# Designing a minibinder for the GIY-YIG domain of UvrC

The target was the GIY-YIG domain of UvrABC system protein C from *Pseudomonas paraeruginosa*.

Target sequence: NRPGVYRMFDADAKLLYVGKAKSLKKRLASYFRKSGLAPKTAALVVRIAQVETTITANETEALLLEQTLIKEWRPPYNI

Starting binder sequence: MSAMERIKAYARRIAELLIERKGENDKKADRLADEIFAVGEQNGISDAETINTAFSTILEVLAEAARNQ

Predicted structure:
Amino acid sequence: NRPGVYRMFDADAKLLYVGKAKSLKKRLASYFRKSGLAPKTAALVVRIAQVETTITANETEALLLEQTLIKEWRPPYNI
Amino acid sequence: MSAMERIKAYARRIAELLIERKGENDKKADRLADEIFAVGEQNGISDAETINTAFSTILEVLAEAARNQ
């Protein structure tokens, strides 16, 4: 039930996508329902080899962390 | 079956339900997510580890399904 950030990596440990959630617990089932199998989402899912989650103290910290990671790493699927 | 294996099994079932996209599958998937966290709590597994394991397992199944389409 904690807000946080998740990072998706390929098999070479390259960062593909950074996402934010208000509740990481609630995201397990719902993330992929909302995204569906849209072409961009399907291409991302095929490449994913690892996911890392970071729990933050609040939604503001999750947003800031997400923005920092996107700016620093420029993940290919975050446009 | 170990706690981690149970978490993975529930997560695989969630992924299968998401692939099927039947109307009542959303409720079934949410119940399985609740079971995942219950297993983790009952066995002293942190929420972060439970989330990482379940999320990674769901993604592995979805990626395999996408490759087979």
């Amino acid at each position: 039930n904690r807000p946080g950030v998740y990072r998706m990596f390929d098999a070479d440990a390259k960062l593909l996508y950074v996402g934010k959630a208000k509740s990481l617990k609630k995201r397990l089932a719902s993330y992929f329902r909302k995204s569906g199998l849209a072409p961009k989402t399907a291409a991302l899912v095929v490449r994913i080899a690892q996911v890392e989650t970071t729990i933050t103290a609040n939604e503001t910290e999750a947003l800031l962390l997400e923005q920092t990671l996107i700016k620093e790493w420029r993940p290919p699927y975050n446009i | 079956m170990s706690a981690m294996e149970r978490i993975k099994a529930y997560a695989r079932r969630i992924a299968e339900l998401l692939i099927e996209r039947k109307g009542e599958n959303d409720k079934k998937a949410d119940r399985l997510a609740d079971e995942i966290f219950a297993v983790g709590e009952q066995n002293g597994i942190s929420d972060a580890e439970t989330i990482n394991t379940a999320f990674s397992t769901i993604l592995e199944v979805l990626a395999e399904a996408a490759r087979n389409q």

All structures and binding outcomes here were predicted by computation, and none was measured.

## The loop after the binder's first helix

With R21G, the binder was predicted to hold the target about as well as the starting design did. The substitution replaced a long, positively charged loop side chain with flexible glycine. Neither version could be placed reliably on the target, so there were no contacts to compare, and Arg21 stayed.

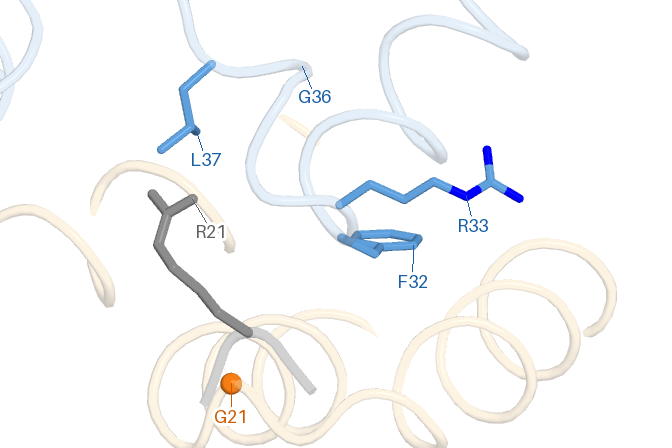
The binder's R21G substitution, with the old side chain in gray, the new residue in orange, and target Phe32, Arg33, Gly36 and Leu37 in blue. Here and below, any dashes link polar atoms that lie close in one sampled model; some don't hold up in repeat predictions, and the text doesn't count them.

## The third helix and the target's strands

Here was the deal with the I51F mutant: its predicted binding was far better. The binder now took up a defined position, with Phe51, in its third helix, lying against target Tyr6 and Thr53 from the strands and the helical Leu24 and Leu28. The broad aromatic ring probably bridged this largely hydrophobic junction in a way that the smaller, branched isoleucine could not. This mutant became the best design so far.

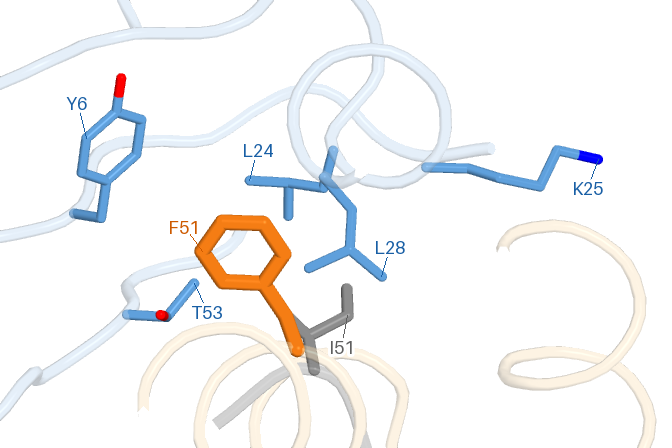
The binder's I51F substitution among target Tyr6, Leu24, Lys25, Leu28 and Thr53.

My reading of the prediction was that A48F, added to that design, greatly weakened binding. Binder Ala48, a turn before Phe51, had rested against target Thr53 and Ile55, and with phenylalanine there the complex lost its defined arrangement. The helix probably ran too close to the strand to fit a ring where a methyl group had been. Ala48 was kept.

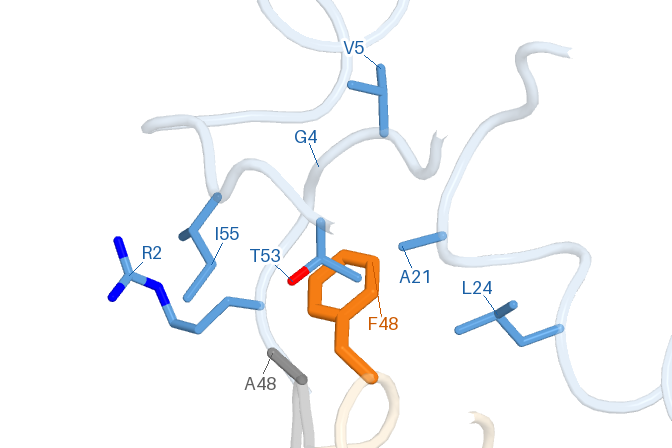
The binder's A48F substitution with nearby target residues, including Arg2, Leu24, Thr53 and Ile55.

With S56E, the modelled binder appeared to grip the target more tightly than the best design so far. Ser56, in the third helix, had only grazed target Val51. Glutamate lay against target Gln50 and Val51 and hydrogen-bonded to the backbone of Val51. No salt bridge appeared, so I suspected that reach mattered more than charge. S56E was carried forward.

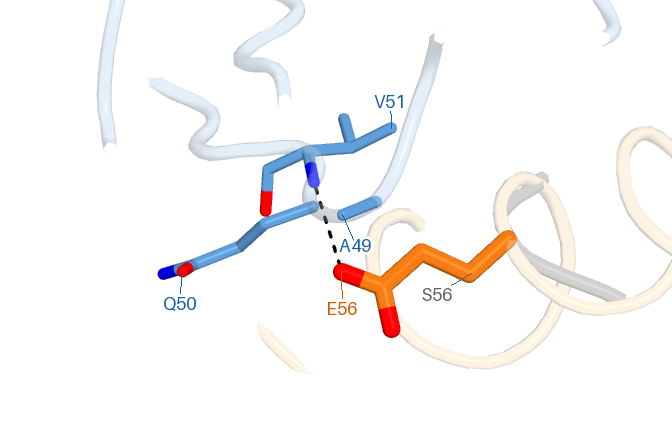
The binder's S56E substitution beside target Ala49, Gln50 and Val51.

The story with the L59A mutant was that predicted binding improved again. Binder Leu59, a turn further along, had touched target Phe32 and Ile48, and alanine still reached both. Elsewhere, binder Leu18 gained contact with target Phe32 and Arg33, and binder Phe51 with target Val51, while binder Phe55 left target Tyr6. The smaller side chain may have let the whole binder settle more snugly. L59A joined the best design so far.

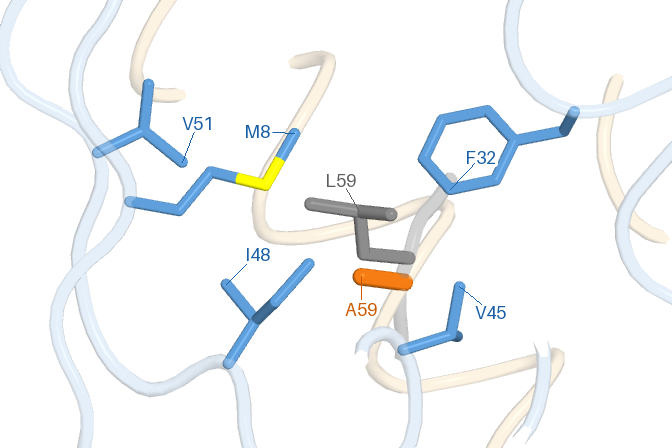
The binder's L59A substitution near target Met8, Phe32, Val45, Ile48 and Val51.

When A48F was tried on this updated design, my guess from the model was that it weakened binding severely. Binder Ala48 had still been sitting against target Thr53 and Ile55, and the ring again left no trustworthy placement. The substitutions further along the helix had apparently made no extra room here, and alanine stayed.

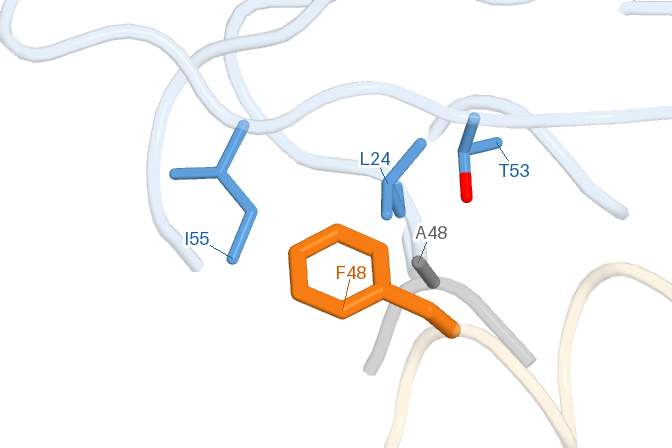
A48F in the updated binder, beside target Leu24, Thr53 and Ile55.

With N52F and A54M together, the binder was predicted to bind far less tightly, and no convincing complex formed. Binder Asn52 had lain against target Val51 and Glu52, hydrogen-bonding to the backbone of Val51 and to both backbone and side chain of Thr53. Binder Ala54 had touched target Leu28. A phenylalanine side chain could not supply those hydrogen bonds, and methionine may have crowded the leucine, but neither substitution was tested alone, so I could not divide the blame. Both were dropped.

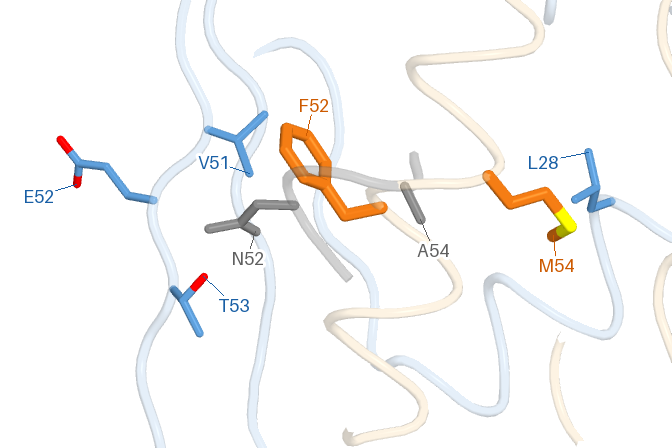
The binder's N52F and A54M substitutions with target Leu28, Val51, Glu52 and Thr53.

## The target's helical face and adjoining loop

As for the mutant combining R21G and A66E, its computed binding was about the same as that of the best design so far. Binder Arg21 had only brushed target Arg33 and Gly36, and glycine made no lasting contact. Near the end of the third helix, Glu66 met target Val46 more fully than alanine had. Meanwhile, binder Leu18 left target Phe32, binder Ile36 left target Leu28, and the backbone of binder Asp26 lost its hydrogen bond to target Arg33. The changes may have cancelled or simply mattered little, and neither substitution was kept.

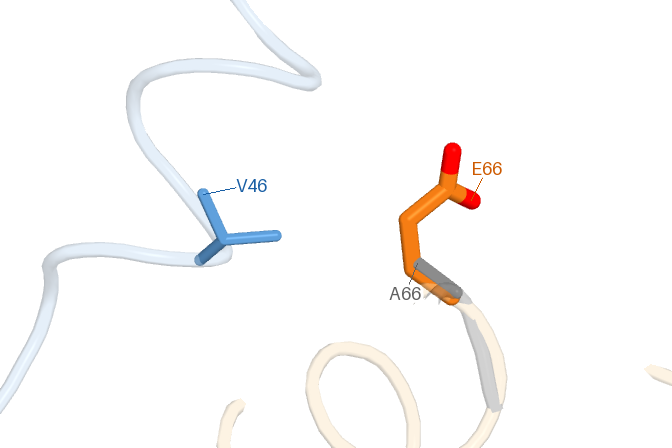
The binder's A66E substitution next to target Val46.

I took the prediction for F55V to mean weaker binding. Phe55, in the middle of the binder's third helix, had spanned target Met8, Leu28, Tyr31, Phe32 and Val51, whereas valine reached only Val51. Binder Leu18 also shifted from target Arg33 to Leu37, and binder Asp26 lost its salt bridge and hydrogen bond with Arg33. Binder Ile14 picked up target Phe32, and binder Arg21 hydrogen-bonded to the backbone of target Lys34, but these gains apparently could not make up for an underfilled hydrophobic pocket. Phe55 stayed.

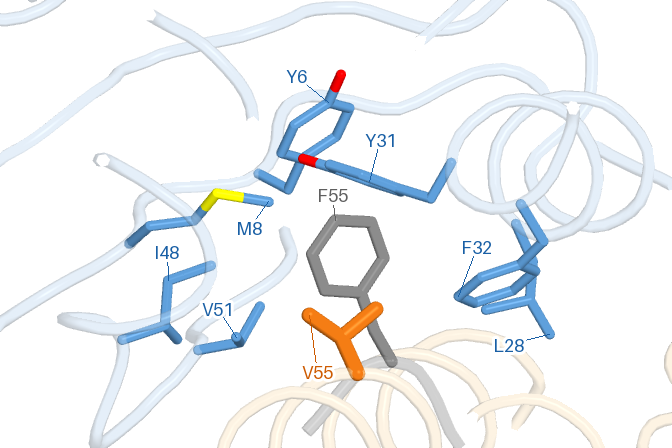
The binder's F55V substitution among target residues including Met8, Leu28, Tyr31, Phe32 and Val51.

With I36M and I58Y, the binder appeared in the model to bind much less tightly. Ile36, in its second helix, had touched target Leu28, while Ile58, in its third, had touched target Leu28 and Phe32. The mutant had no dependable binding position. Tyrosine's bulk and hydroxyl may have suited that nonpolar patch poorly, or methionine may have disturbed the packing between helices; the pair did not separate these possibilities. Both isoleucines were retained.

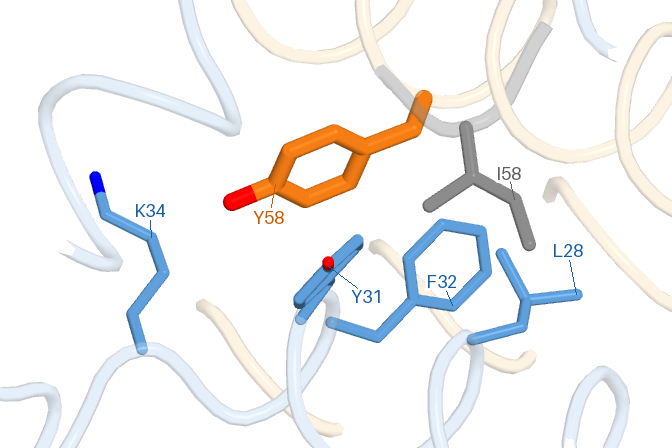
The binder's I58Y substitution near target Leu28, Tyr31, Phe32 and Lys34.

Here was how the mutant with L18V and A33V came out: it was predicted to bind better. In the binder's second helix, Ala33 had scarcely reached target Lys25, Leu28 and Ala29, and valine sat against all of them. In the first helix, Val18 kept leucine's contact with target Phe32 but gave up Arg33. Filling the gap at position 33 was an attractive explanation, though I could not credit either substitution alone.

The surroundings shifted too. Binder Ile14 gained target Phe32 and binder Phe55 gained target Val45, while binder Ile36 lost target Leu28. Binder Asp26 traded its salt bridge and hydrogen bond with target Arg33 for a hydrogen bond to the backbone of target Lys34. Both substitutions entered the best design so far.

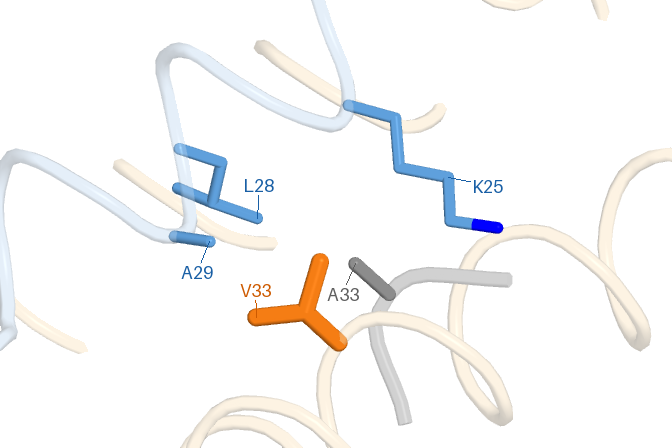
The binder's A33V substitution facing target Lys25, Leu28 and Ala29.

## The target's strand edge and the helix around its Leu28

My guess from the prediction was that N52S left binding essentially unchanged. Serine kept asparagine's hydrogen bonds to target Thr53 and the Val51 backbone and added one to the Thr53 backbone, but no longer touched target Glu52. Binder Phe51 gained target Thr53, and binder Phe55 lost target Val45. A small hydroxyl seemed able to do the amide's job along this strand, with no clear advantage, so Asn52 stayed.

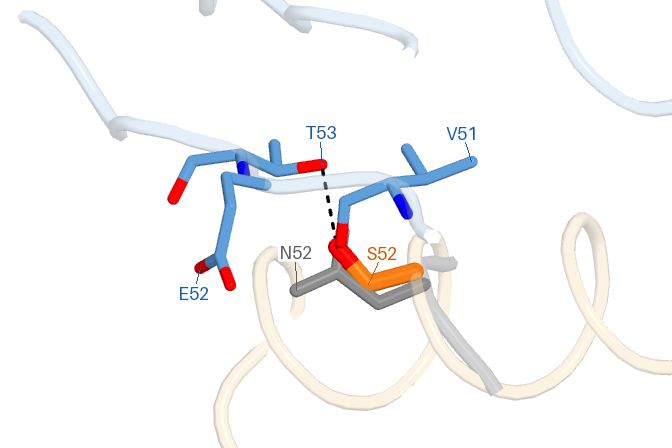
The binder's N52S substitution alongside target Val51, Glu52 and Thr53.

With V33W, the binder was computed to bind far less tightly. Binder Val33 had fitted against target Lys25, Leu28 and Ala29, and with tryptophan the model offered no credible complex. A space that accepted alanine or valine was probably too shallow for an indole ring. Val33 was kept.

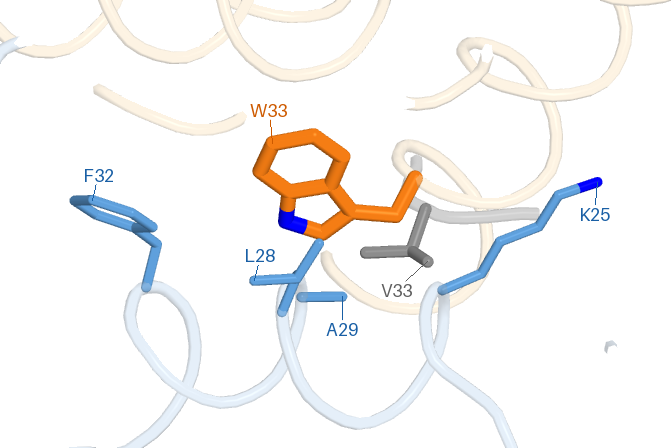
The binder's V33W substitution with target Lys25, Leu28, Ala29 and Phe32.

The upshot for the N52T mutant was that predicted binding stayed about the same. Threonine still touched target Val51 and hydrogen-bonded to Thr53, but lost asparagine's bond to the Val51 backbone and its contact with Glu52. Binder Val18 gained target Leu37, binder Phe51 exchanged target Val51 for Thr53, and binder Phe55 lost target Val45. Asparagine, serine and threonine all bonded to target Thr53, which suggested that this was the polar contact worth preserving. N52T was not carried forward.

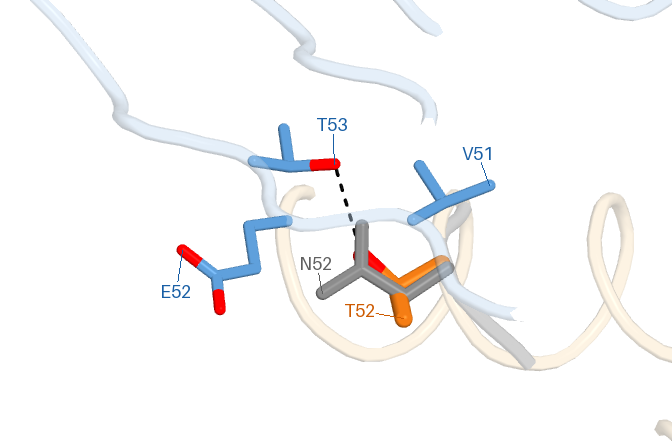
The binder's N52T substitution alongside target Val51, Glu52 and Thr53.

## The whole interface

The best design overall carried L18V, A33V, I51F, S56E and L59A. It had a confidently modelled interface and ranked far above the starting design in predicted binding.

Final binder sequence: MSAMERIKAYARRIAELVIERKGENDKKADRLVDEIFAVGEQNGISDAETFNTAFETIAEVLAEAARNQ

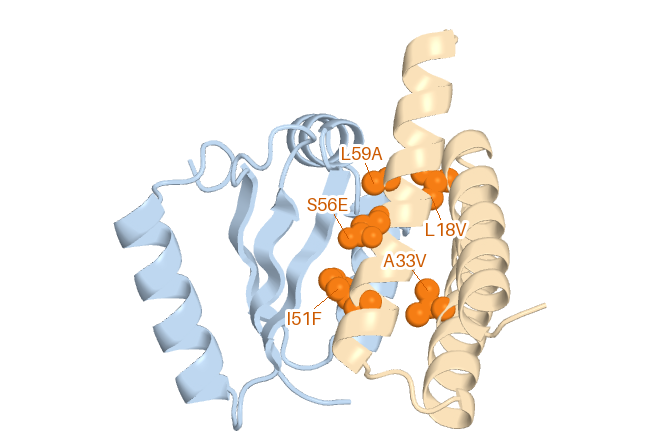
The whole final complex, with the target in pale blue, the binder in pale orange and the side chains that differ from the start as orange spheres.

The predictions favored an interface carried by the binder's third helix, with aromatic rings at positions 51 and 55 filling the hydrophobic surface between the target's helices and strands. Along the target's Gln50 to Thr53 strand, they favored a compact hydrogen-bonding residue at binder position 52 and glutamate over serine at 56. Alanine suited binder positions 48 and 59, and valines at 18 and 33 did well as a pair.

Around that core, binder Ile14, Val18, Ile58 and Leu62 covered target Phe32. Binder Asp30 and Asp34 formed salt bridges with target Arg33 and Lys25, respectively, although no mutant tested those aspartates.

The predictions argued against smaller branched side chains at binder positions 51 and 55, and against large rings at the close approaches of 48 and 33. They also disfavored N52F with A54M and I36M with I58Y, each judged only as a pair. Added bulk appeared to help only where the target had room for it.